Q: What chemical problem does this site on a seed-plant UBA domain-containing protein pose?

A: It mixes greasy and charged groups. A binder has to cover the target's M34, F36, F37 and L61 while accommodating R30, E33, E41 and E58, which are costly to take out of water without a partner. The binder here is an antibody Fv, numbered sequentially along each chain. All structures and outcomes are predictions from modeled complexes, not measurements.

Q: The target sequence is: MVTPLLSHPTLFLSRSNEPPKQLYASQLSRLQEMGFFDTQENVIALITTSGNVHAAVERLLGNSDQ

The starting Fv is: VH: QVQLQQPGAELVKPGASVRLSCKASGYTLTSFAFYWVRQRPGQGLQSIGGINTESGTTNFNERFKTKATLTVDKSSSIAYLQLNSLTSEDSAVYYCTRQGFGSSGPLPDYWGQGTLVTVSA VL: DIQMTQTTSSLSASLGDRVTISCRASQDIYKLVNWYQQKPDGTVKLLIYYASRLQSGVSSRFSGSGSGTDYSLTIKNLEQEDIATYFCQQIDRLPRTFGGGTKLEIK

In silico complex, binder last:
């Protein structure tokens, strides 16, 4: 089991060599079209869901459906 | 408490322009966007578009992108919908709504009472 | 554009009844559907979002369900104040489109 470096949060933000805004540019555009206008929250949601727009939407809407 | 105040009616002539206002109160303006919807007499609702109050970024129904202009005056807390080159097909009630950002999502949770625009020669 | 179809344009029911209003999308909208109540005076209220999530301050007599292309709004224990027209709206793709509405009348 490998313990991550919890004291360095930037290592946790992305595994890609590309900046997240660039990597997910099309998905960010899609979220903005849907009315999600907070770019920073959108980026976090897309990182968490590996670029899956509809999974990101579910996270952005908060608590899951029952 | 959240309020979106709209004038009740506007009478305009064909070919003219009109600027509809939506005054917001009771909440932090920059945490929400404005969205506009119209309802022609006896018909359903039709989305016009929305505007981010912080950045001014808009999204439009393509059918309205040359018909309509959206702006926000942050100092007065008023959103504006300007409609150009009016025809009788533009006679409708025009609603403004607010919608949240982030975890609130694009939820038009509060609506103004609507402005009845009548385009008549 | 995504078409939203409410095939029932008007509906009559009695106080205390349970009614279901249907909405069908022309393609999958991934639960990105809202439901609205428009009272006879023109006031509009968000009831349900994301197919089934109840908006804050809305009576639990309202509920929503569905997935894919088929969605519904259910109102139980009908009350006089439920006289209104009910609209669905998809928000998956621009332009956001509404169903044609279902007018509810109480006998």
């Amino acid at each position: 089991m490998v313990t991550p470096l919890l004291s360095h949060p930037t290592l946790f933000l992305s595994r890609s060599n590309e900046p997240p805004k660039q990597l997910y540019a099309s998905q960010l555009s899609r979220l903005q079209e849907m009315g999600f206008f907070d770019t920073q929250e959108n980026v976090i949601a897309l990182i968490t869901t590996s670029g899956n727009v509809h999974a990101a939407v579910e996270r952005l809407l908060g608590n899951s459906d029952q | 408490q959240v309020q979106l105040q709209q004038p009740g009616a506007e009478l305009v002539k064909p070919g003219a322009s009109v600027r509809l206002s939506c005054k917001a109160s009771g909440y932090t303006l920059t945490s929400f966007a404005f969205y506009w919807v119209r309802q022609r007499p006896g018909q359903g609702l039709q989305s016009i578009g929305g505007i981010n109050t912080e950045s001014g970024t808009t999204n439009f129904n393509e059918r309205f992108k040359t018909k309509a202009t959206l702006t926000v005056d942050k100092s007065s807390s008023i959103a504006y919908l300007q409609l150009n080159s009016l025809t009788s097909e533009d006679s409708a009630v025009y609603y403004c709504t607010r919608q949240g950002f982030g975890s609130s999502g694009p939820l038009p949770d509060y609506w103004g009472q609507g402005t009845l625009v009548t385009v008549s020669a | 554009d995504i078409q939203m179809t409410q095939t029932t344009s008007s509906l009559s029911a009695s106080l205390g009844d349970r009614v279901t209003i249907s909405c069908r999308a022309s393609q999958d909208i991934y639960k990105l559907v809202n439901w609205y109540q428009q009272k006879p005076d023109g006031t509009v209220k968000l009831l349900i979002y994301y197919a089934s999530r109840l908006q804050s301050g809305v009576s639990s007599r309202f509920s929503g369900s569905g997935s894919g292309t088929d969605y519904s709004l259910t109102i139980k224990n009908l009350e006089q104040e439920d006289i209104a027209t009910y609209f669905c709206q998809q928000i998956d793709r621009l332009p956001r489109t509404f169903g044609g509405g279902t007018k509810l009348e109480i006998k």

How do the two meet?

A: The heavy chain gathers around the target's F37 and the stretch from M34 to F36. The light chain reaches the target's helical residues R30, E33, H54, E58 and L61. Each candidate is compared with the parent, the best design up to that point.

Q: What happens with heavy-chain S103R and light-chain I91F together?

A: The pair is predicted to stabilize the complex and becomes the parent. In CDR-H3, S103 only grazes the target's L60 and L61, while arginine also reaches toward E41, a complementary charge. In CDR-L3, phenylalanine keeps a light touch on the target's M34 and extends to L61. Heavy-chain N59 gains a hydrogen bond to the target's E33 backbone. Neither mutation can be credited separately.

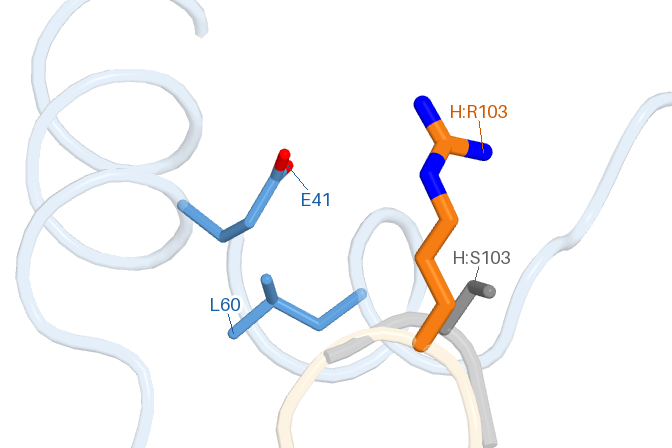
Heavy-chain S103R near the target's E41 and L60, with the old side chain gray, the new one orange and target residues blue. Dashes in these pictures mark polar contacts in a single prediction; a bond that most other predictions lack is treated as absent in the text.

Q: And heavy-chain A33I, in CDR-H1?

A: It comes out ahead in the prediction and is carried forward. Both residues rest against the target's F37, but isoleucine plausibly offers the ring more hydrophobic surface. The gain comes even though heavy-chain N52 leaves F37 and N59 loses its new hydrogen bond.

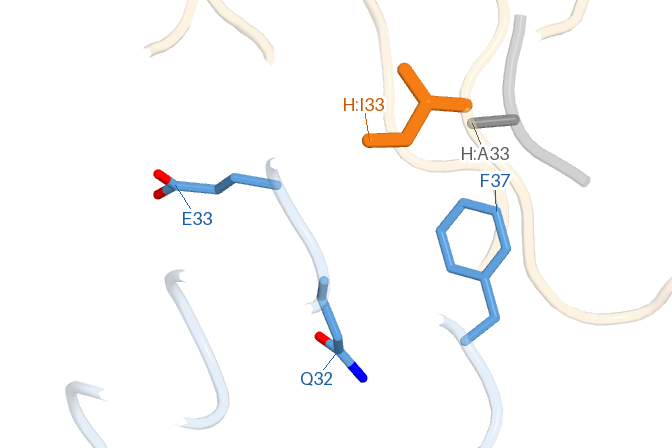
Heavy-chain A33I by the target's Q32, E33 and F37, with the old binder laid onto the new pose.

Q: What about light-chain Y50K, in CDR-L2?

A: This is predicted to destabilize the complex severely, so the parent stays. Tyrosine lies across the target's V57, E58 and L61 and hydrogen-bonds to E58. Lysine still meets E58 and L61, and forms a salt bridge with E58, but loses V57. Charge pairing apparently cannot replace a broad ring on this helix.

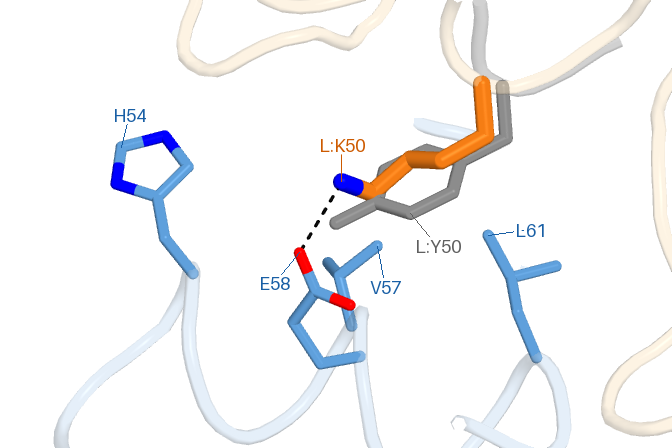
Light-chain Y50K with the target's H54, V57, E58 and L61.

Q: How does heavy-chain F101I fare, in CDR-H3?

A: By the model, it is less likely to bind, and it is dropped. Phenylalanine only brushes the target's G35 and F37, whereas isoleucine settles against F37. That closer contact does not explain the setback; a branched side chain may suit the loop less well.

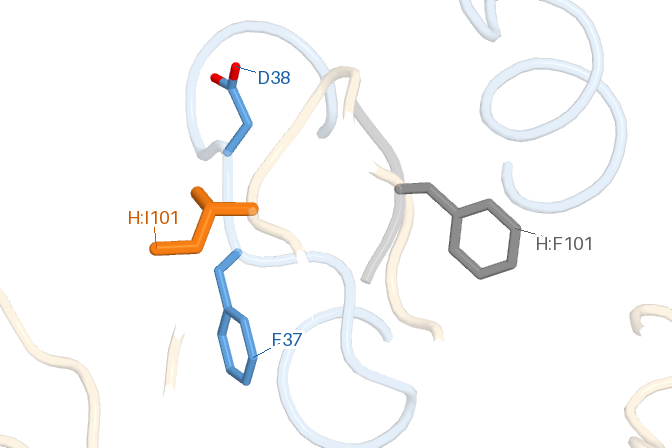
Heavy-chain F101I near the target's F37 and D38, with the old binder laid onto the new pose.

Q: And light-chain Y30I, in CDR-L1?

A: It falls far behind in the prediction, and tyrosine stays. Either side chain touches the target's H54, but with isoleucine, light-chain D92 loses its hydrogen bond to that histidine. The flat ring may hold H54 where the aspartate can reach it.

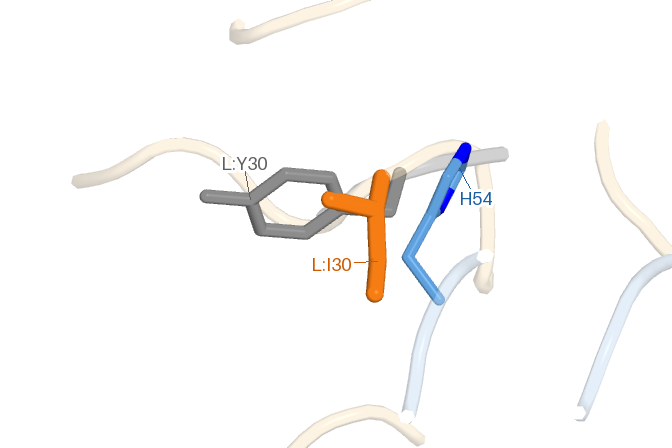
Light-chain Y30I beside the target's H54.

Q: What do heavy-chain F101L and light-chain Y50R do together?

A: They are predicted to be strongly deleterious, and neither is kept. Leucine loses even the faint contacts with the target's G35 and F37. Arginine makes a salt bridge with the target's E58 and touches L61, but gives up V57. This resembles the lysine result, though the blame cannot be divided between the mutations.

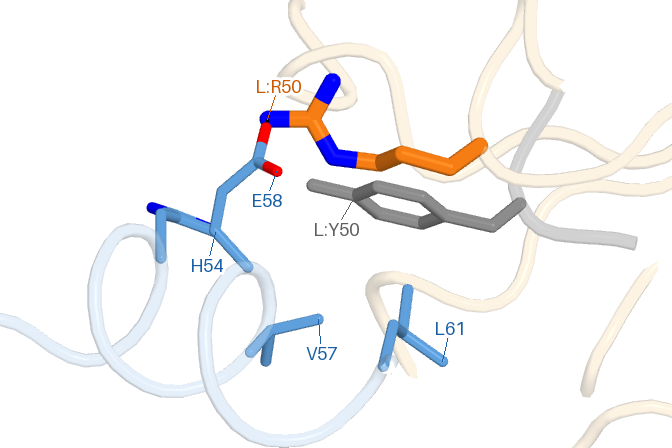
Light-chain Y50R with the target's H54, V57, E58 and L61.

Q: What about heavy-chain S31Y, in CDR-H1?

A: The prediction puts it behind the parent, which stands. Serine has no lasting target contact here, and tyrosine just skims F37, while light-chain R96 gains a hydrogen bond to the target's E33 backbone. These additions do not account for the loss; the ring may be too bulky for this spot.

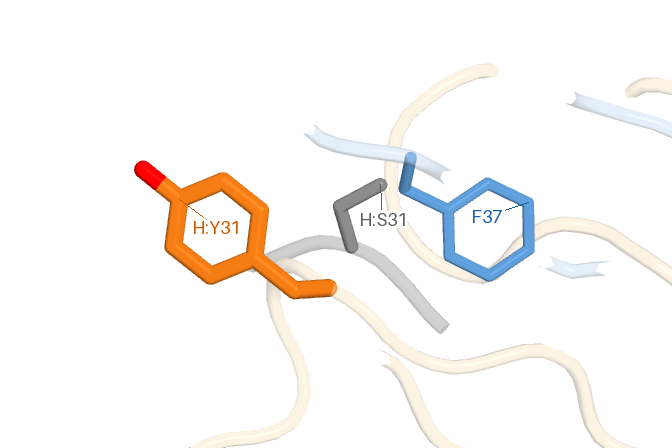
Heavy-chain S31Y near the target's F37, with the old binder laid onto the new pose.

Q: And its neighbor, heavy-chain F32Y?

A: It is predicted to be deleterious and is set aside. Neither ring holds a contact with the target, so the interface offers no explanation. The added hydroxyl could disturb how CDR-H1 sits within the antibody.

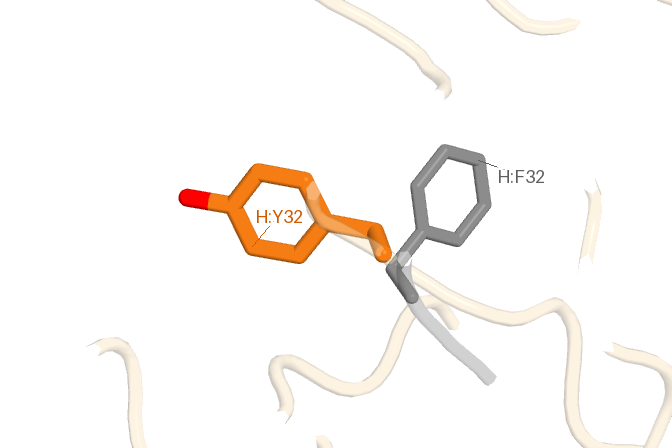
Heavy-chain F32Y, with the old binder laid onto the new pose and no target residue close enough to draw.

Q: What does heavy-chain G100E do, in CDR-H3?

A: It is predicted to be beneficial, making this candidate the parent. Glycine just grazes the target's G35, whereas glutamate lies against F37, and light-chain R96 picks up a hydrogen bond to the target's E33 backbone. No salt bridge to the target appears, so the benefit may come from the side chain's methylene groups covering the ring, or from a less flexible loop.

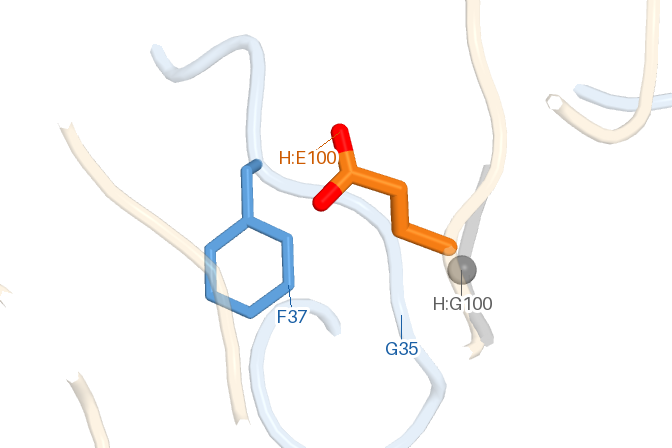
Heavy-chain G100E by the target's G35 and F37.

Q: How about heavy-chain N52D with light-chain L94P?

A: Together they are predicted to destabilize the complex, so both are left out. In CDR-H2, the asparagine is no longer engaging the target, and aspartate only brushes Q32. In CDR-L3, proline touches the target's E33 as leucine does, but light-chain R93 loses its packing against the target's R30. Proline might reshape that loop, though either mutation could be responsible.

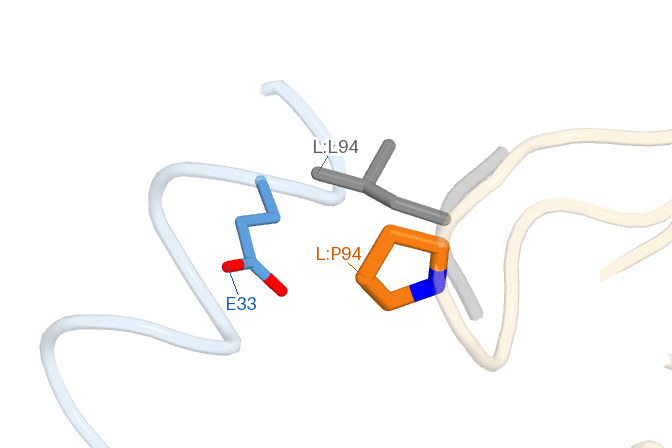
Light-chain L94P beside the target's E33.

Q: And heavy-chain P108K, in CDR-H3?

A: This candidate is more likely to bind, by the model, and takes over as the parent. Neither residue has a steady target contact, and light-chain R96 loses its hydrogen bond to the target's M34 backbone, so contacts do not explain the gain. Removing proline may let the loop settle differently, or the positive charge may complement an acidic site from a distance.

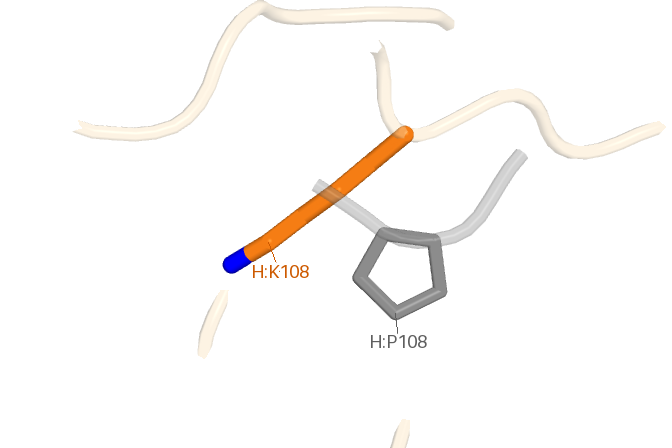
Heavy-chain P108K, with no target residue close enough to draw.

Q: What happens with heavy-chain Y35H, in CDR-H1?

A: It is predicted to be neutral, and the parent is retained. Tyrosine hydrogen-bonds to the target's E33 backbone, while the shorter histidine makes no lasting contact. Light-chain R96 regains its bond to the target's M34 backbone, which may compensate.

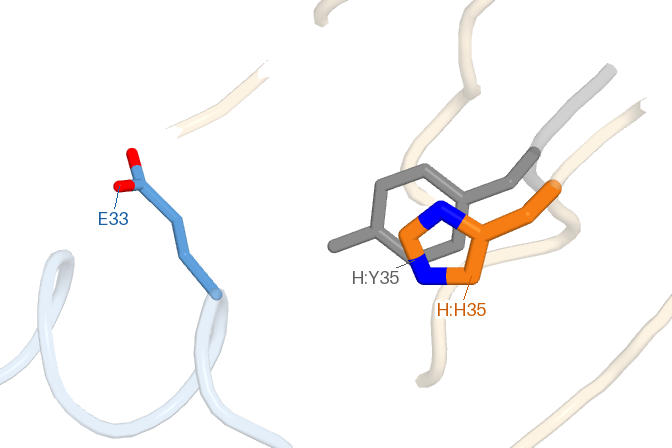
Heavy-chain Y35H near the target's E33.

Q: What about heavy-chain I33S with light-chain F91I?

A: The pair comes out about level in the prediction and is not adopted. Heavy-chain I33 rests against the target's E33 and F37, but serine only skims F37. At light-chain 91, isoleucine loosens the contact with the target's M34. Heavy-chain F101 now meets M34, perhaps offsetting those losses.

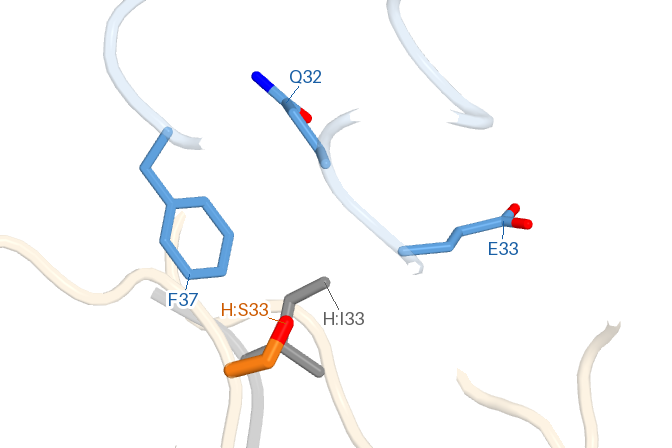
Heavy-chain I33S with the target's Q32, E33 and F37.

Q: And light-chain K31R, in CDR-L1?

A: The predicted complex is about as stable as before, so lysine stays. Its salt bridge with the target's E58 gives way to a glancing arginine contact. That bridge may contribute little, or a nearby positive charge may be enough.

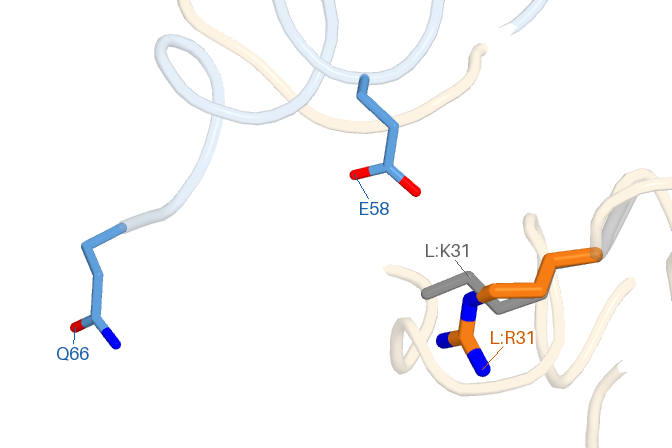
Light-chain K31R with the target's E58 and Q66.

Q: How does heavy-chain S31T fare alongside light-chain F91I?

A: The combination is predicted to be neutral, leaving the parent unchanged. In this parent, heavy-chain S31 sits against the target's F37, and threonine does too. Light-chain 91 meets the target's M34 with either side chain. Keeping those contacts plausibly explains the tie.

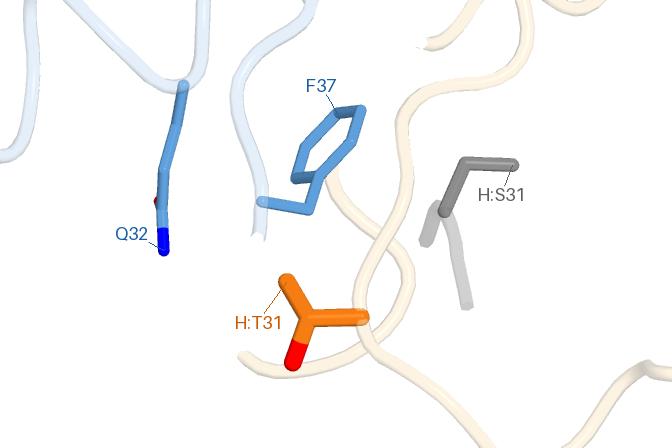
Heavy-chain S31T near the target's Q32 and F37, with the old binder laid onto the new pose.

Q: What does heavy-chain F101P do?

A: By the model, it makes binding less likely, and it is not kept. Phenylalanine now lies against the target's G35, F36 and L61, with a backbone-to-backbone hydrogen bond to G35. Proline keeps the G35 and F36 contacts but loses L61 and the bond, consistent with its short reach and missing amide hydrogen.

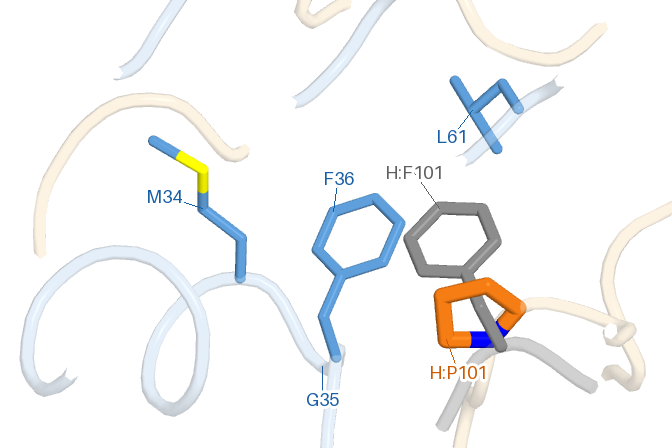
Heavy-chain F101P with the target's M34, G35, F36 and L61.

Q: Which design is best overall?

A: The one carrying heavy-chain A33I, G100E, S103R and P108K with light-chain I91F. It comes out far ahead of the start in the prediction, with a confidently modeled interface.

Its sequence is: VH: QVQLQQPGAELVKPGASVRLSCKASGYTLTSFIFYWVRQRPGQGLQSIGGINTESGTTNFNERFKTKATLTVDKSSSIAYLQLNSLTSEDSAVYYCTRQEFGRSGPLKDYWGQGTLVTVSA VL: DIQMTQTTSSLSASLGDRVTISCRASQDIYKLVNWYQQKPDGTVKLLIYYASRLQSGVSSRFSGSGSGTDYSLTIKNLEQEDIATYFCQQFDRLPRTFGGGTKLEIK

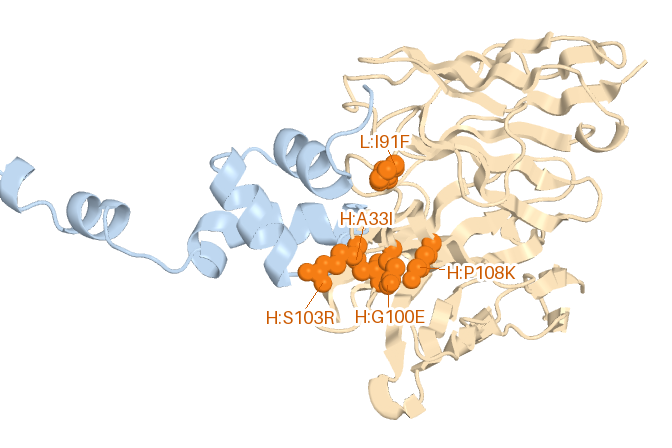
The final complex, with the target pale blue, the binder pale orange and side chains that differ from the start as orange spheres.

Q: What does this target want from a binder?

A: The predictions favor aromatic rings at three positions: light-chain Y50 across the target's V57, E58 and L61, light-chain Y30 against H54, and heavy-chain F101 over G35, F36 and L61. They also favor surrounding the target's F37, with a small residue at heavy-chain 31, phenylalanine at 32, glutamate at 100, and isoleucine over alanine at 33, although serine there ties in a paired change. Light-chain 91 appears to accept either phenylalanine or isoleucine against the target's M34.

Polar contacts complete the modeled interface. Heavy-chain R103 pairs with the target's E41, and light-chain D92 with R30 and H54, though neither contribution is isolated. Heavy-chain Y35 and light-chain K31 look more forgiving, and lysine beats proline at heavy-chain 108 without touching the target.

The predictions argue against trading the light-chain 50 ring for a positive charge, against aliphatic replacements at light-chain 30 or heavy-chain 101, and against tyrosine at heavy-chain 31 or 32.